# Recognition of a GatB/YqeY domain protein by a nanobody

The surface this nanobody covers on its target, a bacterial GatB/YqeY domain protein, is built from several helices and an adjoining loop. It is largely polar and charged, with a few nonpolar side chains set among the rest.

Target sequence: MSLKERLTEDMKQAMKSKEAGKLHLSVIRMVRANIKNVEIDSKQELSDDGVLDVVAKEVKMRRDSIEEFKKGNRPDLVENLEQEVAILMNYLPEQLSEAEVRTLVEQAVVEAKAVSPKDMGKVMAVLMPKVKGRADGKLVNTIVRELLNQ

Starting nanobody: QVQLVESGGGMVQPGGSLRLSCAASGFTIAFFPMAWVRRAPGKGPEWVSTIRALYGGTFYADSVKGRFTISRDNAKNTLYLQMNSLKPEDTALYYCARYSYGYEHPGSLDFDYWGQGTQVTVSS

A model of the two together, with the target as the first chain:
Amino acid sequence: MSLKERLTEDMKQAMKSKEAGKLHLSVIRMVRANIKNVEIDSKQELSDDGVLDVVAKEVKMRRDSIEEFKKGNRPDLVENLEQEVAILMNYLPEQLSEAEVRTLVEQAVVEAKAVSPKDMGKVMAVLMPKVKGRADGKLVNTIVRELLNQ
Amino acid sequence: QVQLVESGGGMVQPGGSLRLSCAASGFTIAFFPMAWVRRAPGKGPEWVSTIRALYGGTFYADSVKGRFTISRDNAKNTLYLQMNSLKPEDTALYYCARYSYGYEHPGSLDFDYWGQGTQVTVSS
């Protein structure tokens, strides 16, 4: 079952569940609308990788907003965003632990023959296909910087 | 108001099977990622298995892969753990748990609600 098919089936189930499915339905409709916008702009149907990109972007935006609202002492605005992130995570692959991310970064540094922070771009080019949608970009960047500054 | 009640534990010989149940109330289980966690005597909590919301799939600790199956019945609002080929090292208190907001990966122990647990004992 493709991600687009899963979103459609999950939307149907959320609609049938009325109040219990209301937040899931809202999030799924937003994702489907964003997929359609990207398909219109690119004149191509998205593959599962393209759909994953849409979902990952929506997660990042909400995580950034959560940080801003926590700094602004607005915990009332954080809870709804956290619920939306949890829903979006349902469509991402199994997430990597910090230890797993470190292992992949170490491998990417060796593969890219990186020796200094100037090689960040080379490391990211090797690393990104392996961590895309599976790890927080901030965590990945932090670990890469740590290893390149040894 | 949110409650999780485990049942189905007991004593079983090595190689035997048990099916654990977790009755959920106060929320609709289909829309929340859920986990089974166990605590062996004298040890800390160990993640066993996760089921994601809706069609999100299932995940297992290496120690239980191929032997345990997590599932849910949305009509009964109940989570299950089918345990086959049980070993003495599976002896533990088994908890049903609901993930906190900000869930990051299946092996996480970041839960906002836990059940009281059901005892599983595997011995001759």
């Amino acid at each position: 079952m493709s991600l687009k098919e899963r979103l459609t089936e999950d939307m149907k189930q959320a609609m049938k569940s009325k109040e219990a499915g209301k937040l899931h339905l809202s999030v799924i409709r937003m994702v489907r609308a964003n997929i359609k916008n990207v398909e219109i702009d690119s004149k191509q149907e998205l593959s599962d990788d393209g759909v994953l990109d849409v979902v990952a972007k929506e997660v990042k935006m909400r995580r950034d907003s959560i940080e801003e609202f926590k700094k602004g002492n607005r915990p009332d605005l954080v809870e709804n965003l956290e619920q939306e992130v949890a829903i979006l995570m349902n469509y991402l692959p199994e997430q990597l632990s910090e230890a797993e991310v470190r292992t992949l970064v170490e491998q990417a540094v060796v593969e890219a023959k990186a020796v200094s922070p100037k090689d960040m771009g080379k490391v990211m080019a090797v690393l990104m296909p392996k961590v895309k949608g599976r790890a927080d970009g901030k965590l990945v960047n932090t670990i890469v910087r740590e290893l390149l500054n040894q | 108001q949110v409650q999780l009640v485990e049942s189905g534990g007991g004593m079983v010989q090595p190689g035997g099977s048990l099916r654990l149940s977790c009755a959920a109330s106060g929320f609709t289980i289909a829309f929340f990622p859920m986990a089974w966690v166990r605590r062996a005597p004298g040890k800390g909590p160990e993640w066993v298995s996760t089921i994601r919301a809706l069609y999100g799939g299932t995940f297992y600790a290496d120690s239980v892969k191929g032997r345990f199956t997590i599932s849910r019945d949305n009509a009964k609002n109940t989570l299950y753990l089918q345990m086959n080929s049980l070993k003495p090292e599976d002896t533990a208190l088994y908890y049903c748990a609901r993930y906190s907001y900000g869930y990051e990966h299946p092996g996480s122990l970041d839960f906002d609600y836990w059940g009281q647990g059901t005892q599983v004992t595997v011995s001759s």

Residues are numbered sequentially along each chain, not by an antibody convention. Structures and outcomes alike are computed, so every verdict rests on a prediction and none on an experiment. Each round modifies the current lead, the best design so far, and is judged against it.

## Round 1: alanine 30 to glutamine, tyrosine 55 to serine

The pair is predicted to strengthen binding, and the variant becomes the current lead. In CDR1, Ala30 only grazes the target's Gln13, whereas Gln30 hydrogen-bonds to its Ser17. In CDR2, Tyr55 rests on target Glu9 and makes a backbone hydrogen bond to target Arg6. Ser55 lies against Arg6 and bonds to it and to target Asp10 through both backbone and side chain, although binder Leu54 loses contact with Gln13.

A short hydroxyl side chain plausibly suits this charged spot, but neither replacement can take the credit alone.

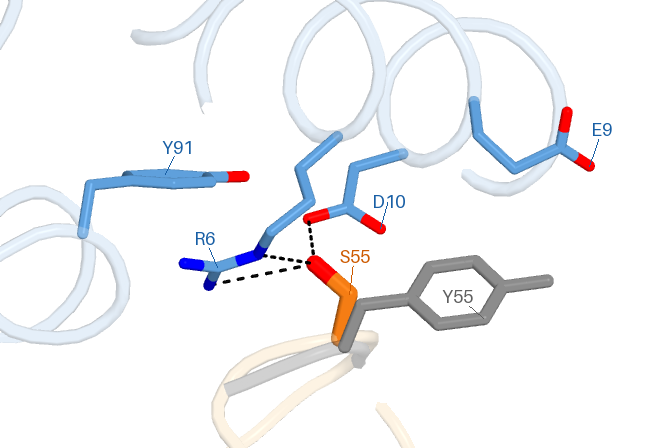
Tyrosine 55 to serine, with the old side chain gray, the new one orange, and target Arg6, Glu9, Asp10 and Tyr91 blue. In every panel, a dashed line is a polar contact in that particular model; some don't hold up in repeat predictions, and the text doesn't count them.

## Round 2: tyrosine 101 to proline

This variant is predicted to bind more tightly and is carried forward. Tyr101, in CDR3, lies against Glu82 and Gln83 on a target helix; Pro101 meets Glu79 and Gln83 on the same helix. So small a shift explains little. Proline restricts the backbone, and may help hold the loop in a suitable shape.

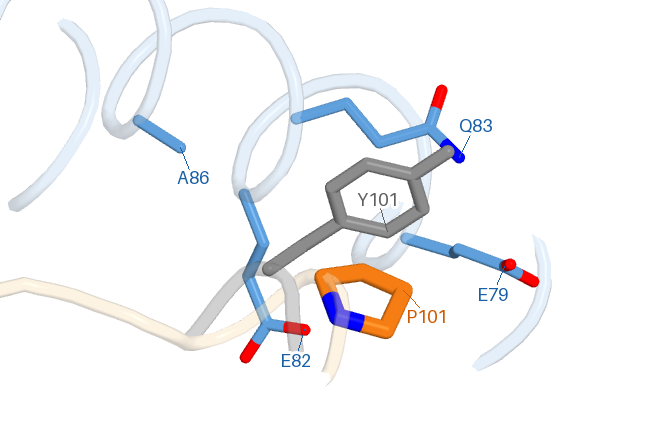
Tyrosine 101 to proline, beside target Glu79, Glu82, Gln83 and Ala86.

## Round 3: threonine 28 to phenylalanine, arginine 52 to threonine

The predicted effect is strongly negative, and the current lead stands. Thr28 in CDR1 only brushes target Ala20, while Arg52 in CDR2 leans on target Asn90 and hydrogen-bonds to the target backbone at Met89 and Leu92. The variant cannot be placed reliably, so its contacts are unknown. Either a bulky ring at 28 or a short, branched residue at 52 could be responsible.

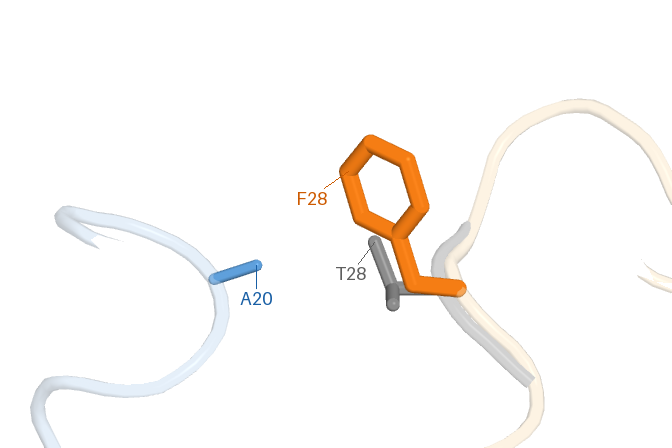
Threonine 28 to phenylalanine near target Ala20, with the variant laid onto the earlier pose.

## Round 4: alanine 53 to lysine, glycine 56 to isoleucine

Together these CDR2 replacements are predicted to weaken binding greatly, and both are dropped. Ala53 makes a backbone hydrogen bond to target Asn90, and Gly56 lightly touches target Arg6 and Asn90. No dependable arrangement emerges for the variant. Large side chains may crowd this close approach, or the loop may need glycine's flexibility.

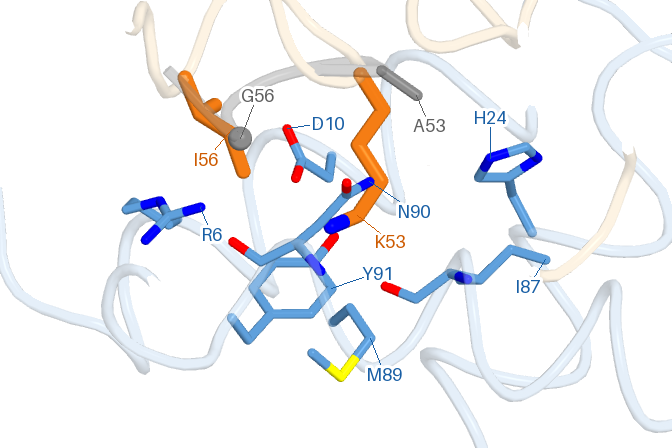
Alanine 53 to lysine and glycine 56 to isoleucine, overlaid on the earlier pose near target Arg6, Asp10, His24 and Asn90.

## Round 5: arginine 52 to methionine, glycine 102 to tyrosine

The variant is predicted to bind far worse and is set aside. Methionine cannot reproduce the hydrogen bonds from Arg52 to the target backbone, and tyrosine adds a large ring where Gly102, in CDR3, just reaches target Glu82. With the new complex uncertain, this round cannot separate the two effects.

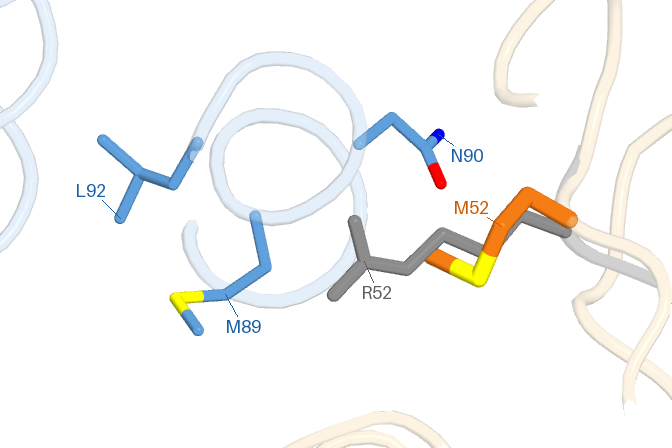
Arginine 52 to methionine, with target Met89, Asn90 and Leu92.

## Round 6: phenylalanine 31 to glycine, serine 55 to alanine

Much weaker binding is predicted, so neither replacement is kept. Phe31 in CDR1 nestles among target Ala14, Ser17, Ala20, Gly21 and His24, and makes a backbone hydrogen bond to that histidine. Glycine removes the ring, while alanine removes the Ser55 hydroxyl that bonds to target Arg6 and Asp10. Either loss might explain why the variant finds no convincing position.

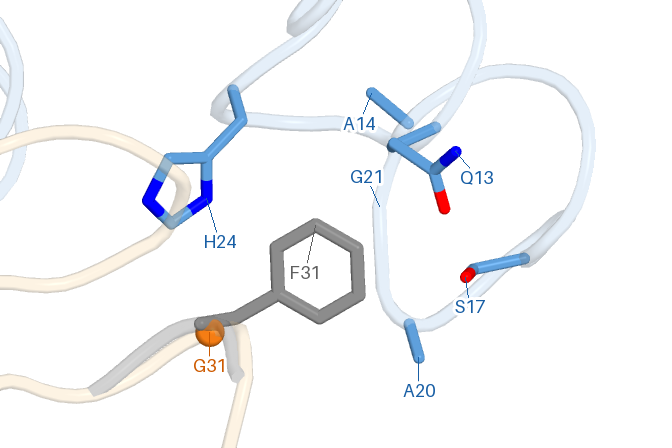
Phenylalanine 31 to glycine, superimposed on the earlier pose with target Ala14, Ser17, Ala20, Gly21 and His24.

## Round 7: serine 55 to alanine, glutamate 104 to leucine

This pair is predicted to weaken binding sharply, leaving the current lead in place. The Ser55 hydroxyl is again removed, now along with the charge that lets Glu104, in CDR3, form a salt bridge with target Arg63. Trading polar groups for hydrocarbon probably suits these charged partners poorly, but there is no trustworthy structure to show which loss matters more.

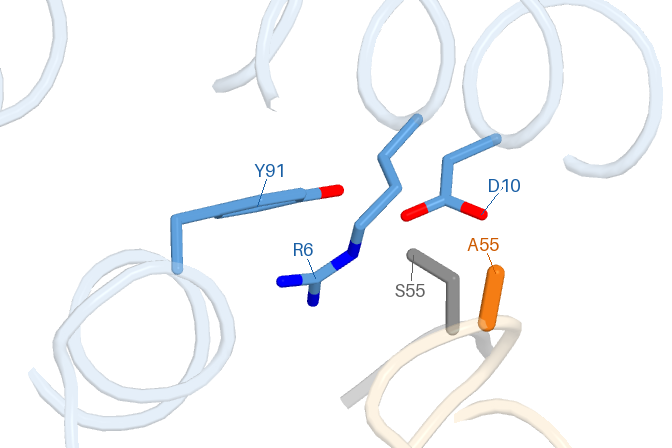
Serine 55 to alanine, beside target Arg6, Asp10 and Tyr91.

## Round 8: phenylalanine 31 to threonine

With this single replacement the nanobody is predicted to bind far more weakly, and Phe31 stays. The variant has no reliable placement, but the old contacts suggest a reason. The target's small Ala14, Ala20 and Gly21 leave room beside His24 for a broad ring, and threonine is probably too small to fill it. Unlike round 6, this result isolates position 31.

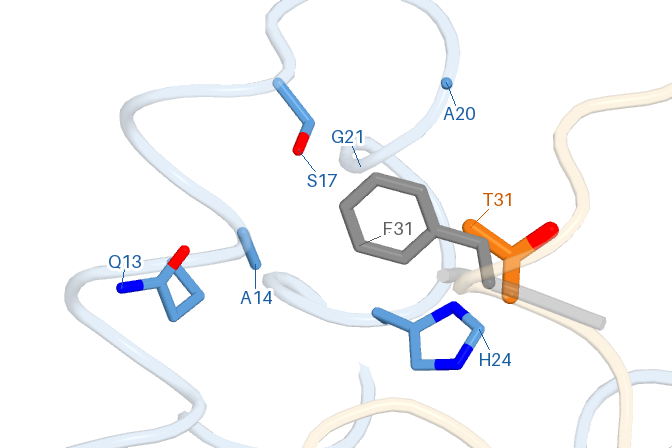
Phenylalanine 31 to threonine, among target Ala14, Ser17, Ala20, Gly21 and His24.

## Round 9: glycine 107 to arginine

The predicted effect is strongly positive, and the variant takes over as the current lead. Gly107 in CDR3 has no consistent contact with the target. Arg107 forms salt bridges with target Glu94 and Glu100 and lies against the latter, so the likely benefit is a long, positive side chain reaching an acidic patch.

Other contacts shift too. Binder Arg52 gains a hydrogen bond to the backbone of target Pro93, and binder Pro101 and Tyr103 settle against target Glu82 and Met89, respectively. The salt bridge from binder Glu104 to target Arg63 disappears, which suggests it is dispensable here.

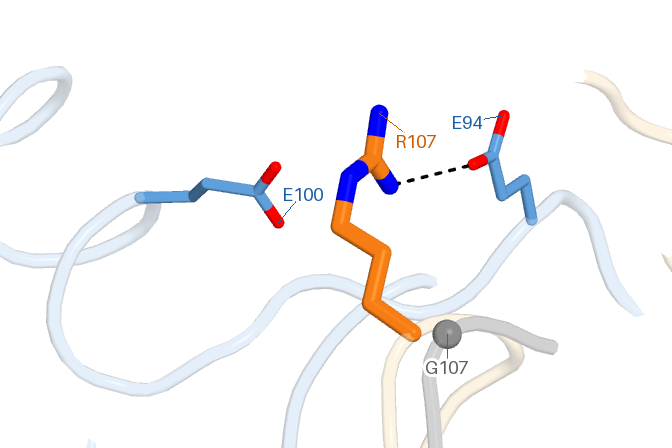
Glycine 107 to arginine, with target Glu94 and Glu100.

## Round 10: serine 55 to aspartate

Aspartate is predicted to weaken binding severely and is not adopted. Ser55 hydrogen-bonds to both Arg6 and Asp10 of the target, while the variant's contacts cannot be established. A carboxylate might attract the arginine, but it cannot donate a hydrogen bond as serine does and would probably repel Asp10.

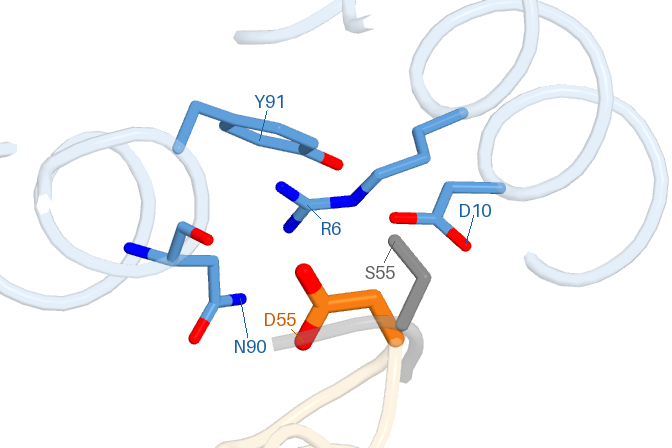
Serine 55 to aspartate, laid onto the earlier pose with target Arg6, Asp10, Asn90 and Tyr91.

## Round 11: tyrosine 103 to tryptophan

The variant is predicted to bind worse, so tyrosine remains. Tyr103 in CDR3 sits against target Met89, whereas Trp103 only skims target Ala86 and Met89. Aromatic rings pair well with methionine, but the larger indole apparently fails to settle as closely.

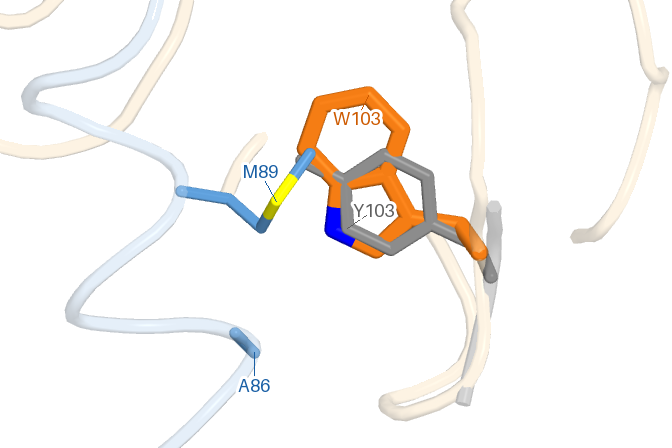
Tyrosine 103 to tryptophan, near target Ala86 and Met89.

## Round 12: leucine 54 to arginine

Here the predicted effect is large and negative, and the current lead is unchanged. Leu54 in CDR2 rests against target Asp10 and His24. The variant docks differently, with Arg54 forming a salt bridge to target Glu58 and touching Met61, close to the like charge of target Arg62. Arginine may fit the original site poorly, and the new salt bridge evidently does not compensate.

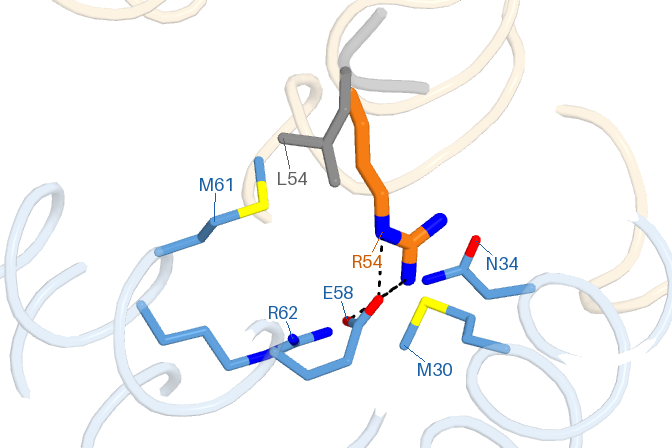
Leucine 54 to arginine, with the old binder laid onto the new pose near target Glu58, Met61 and Arg62.

## Round 13: proline 101 to tyrosine

Restoring the starting residue is predicted to weaken binding, and proline is retained. Both side chains contact target Glu82 and Gln83, but with tyrosine, binder Tyr103 parts from target Met89 and binder His105 from target Leu96. These losses support the inference that proline helps by positioning the rest of CDR3.

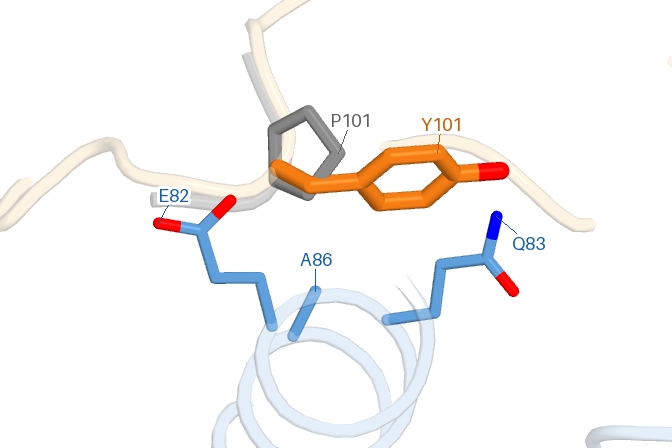
Proline 101 to tyrosine, beside target Glu82, Gln83 and Ala86.

## Round 14: arginine 52 to methionine

This variant is predicted to bind better and becomes the current lead. Arg52 hydrogen-bonds to the target backbone at Met89, Leu92 and Pro93, whereas Met52 makes only glancing contact with target Met89 and Asn90. The contacts do not explain the gain. The result casts suspicion on Tyr102 in round 5, although that variant also lacks Arg107, so the comparison is imperfect.

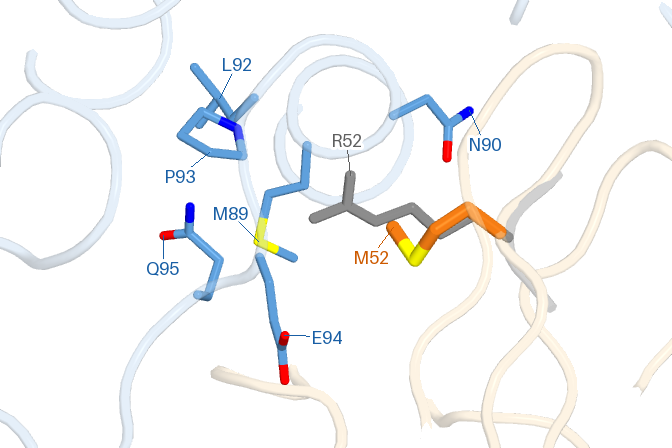
Arginine 52 to methionine, with target Met89, Asn90, Leu92 and Pro93.

## Round 15: threonine 28 to alanine

Predicted binding is essentially unchanged, and the current lead keeps threonine. Either residue only brushes target Ala20, consistent with a peripheral position that contributes little.

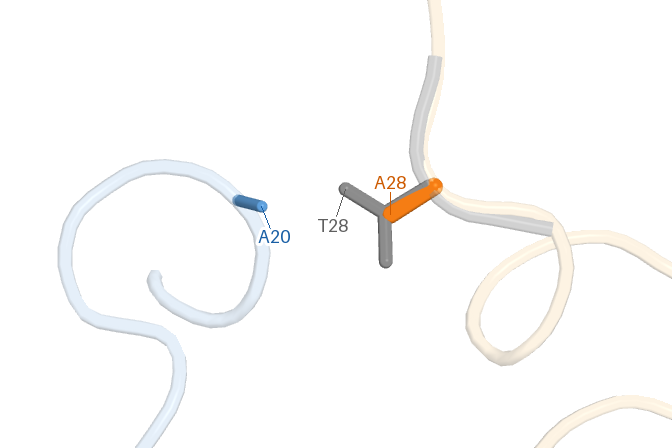
Threonine 28 to alanine, near target Ala20.

## The final design

The best design is the variant from round 14, which is predicted to bind far more tightly than the start and has a confidently modelled interface. It differs from the starting nanobody by Gln30, Met52, Ser55, Pro101 and Arg107.

Final sequence: QVQLVESGGGMVQPGGSLRLSCAASGFTIQFFPMAWVRRAPGKGPEWVSTIMALSGGTFYADSVKGRFTISRDNAKNTLYLQMNSLKPEDTALYYCARYSPGYEHPRSLDFDYWGQGTQVTVSS

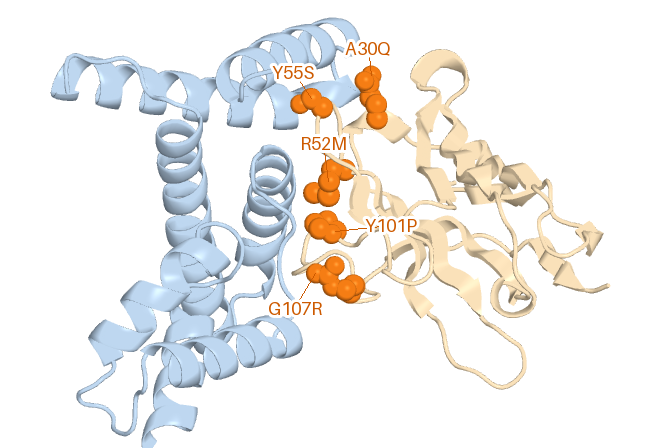
The final complex, with the target pale blue, the binder pale orange and the side chains that differ from the start as orange spheres.

## What this target wants from a binder

On the target's N-terminal helices, the predictions favor an aromatic ring at binder position 31, a leucine at 54, and a small, neutral hydroxyl at 55 that serves both target Arg6 and Asp10. In CDR3 they favor proline at 101, tyrosine at 103 against target Met89, and especially arginine at 107, facing target Glu94 and Glu100. Binder Ala53, Phe59 and His105 add contacts from target Asn90 to Ser97. With Arg107 present, methionine is preferred to arginine at 52.

The predictions disfavor a small residue at 31, arginine at 54, aspartate at 55, tyrosine at 101 and tryptophan at 103. Alanine at 55 and added bulk at 53, 56 or 102 also look risky, although that evidence comes only from paired replacements.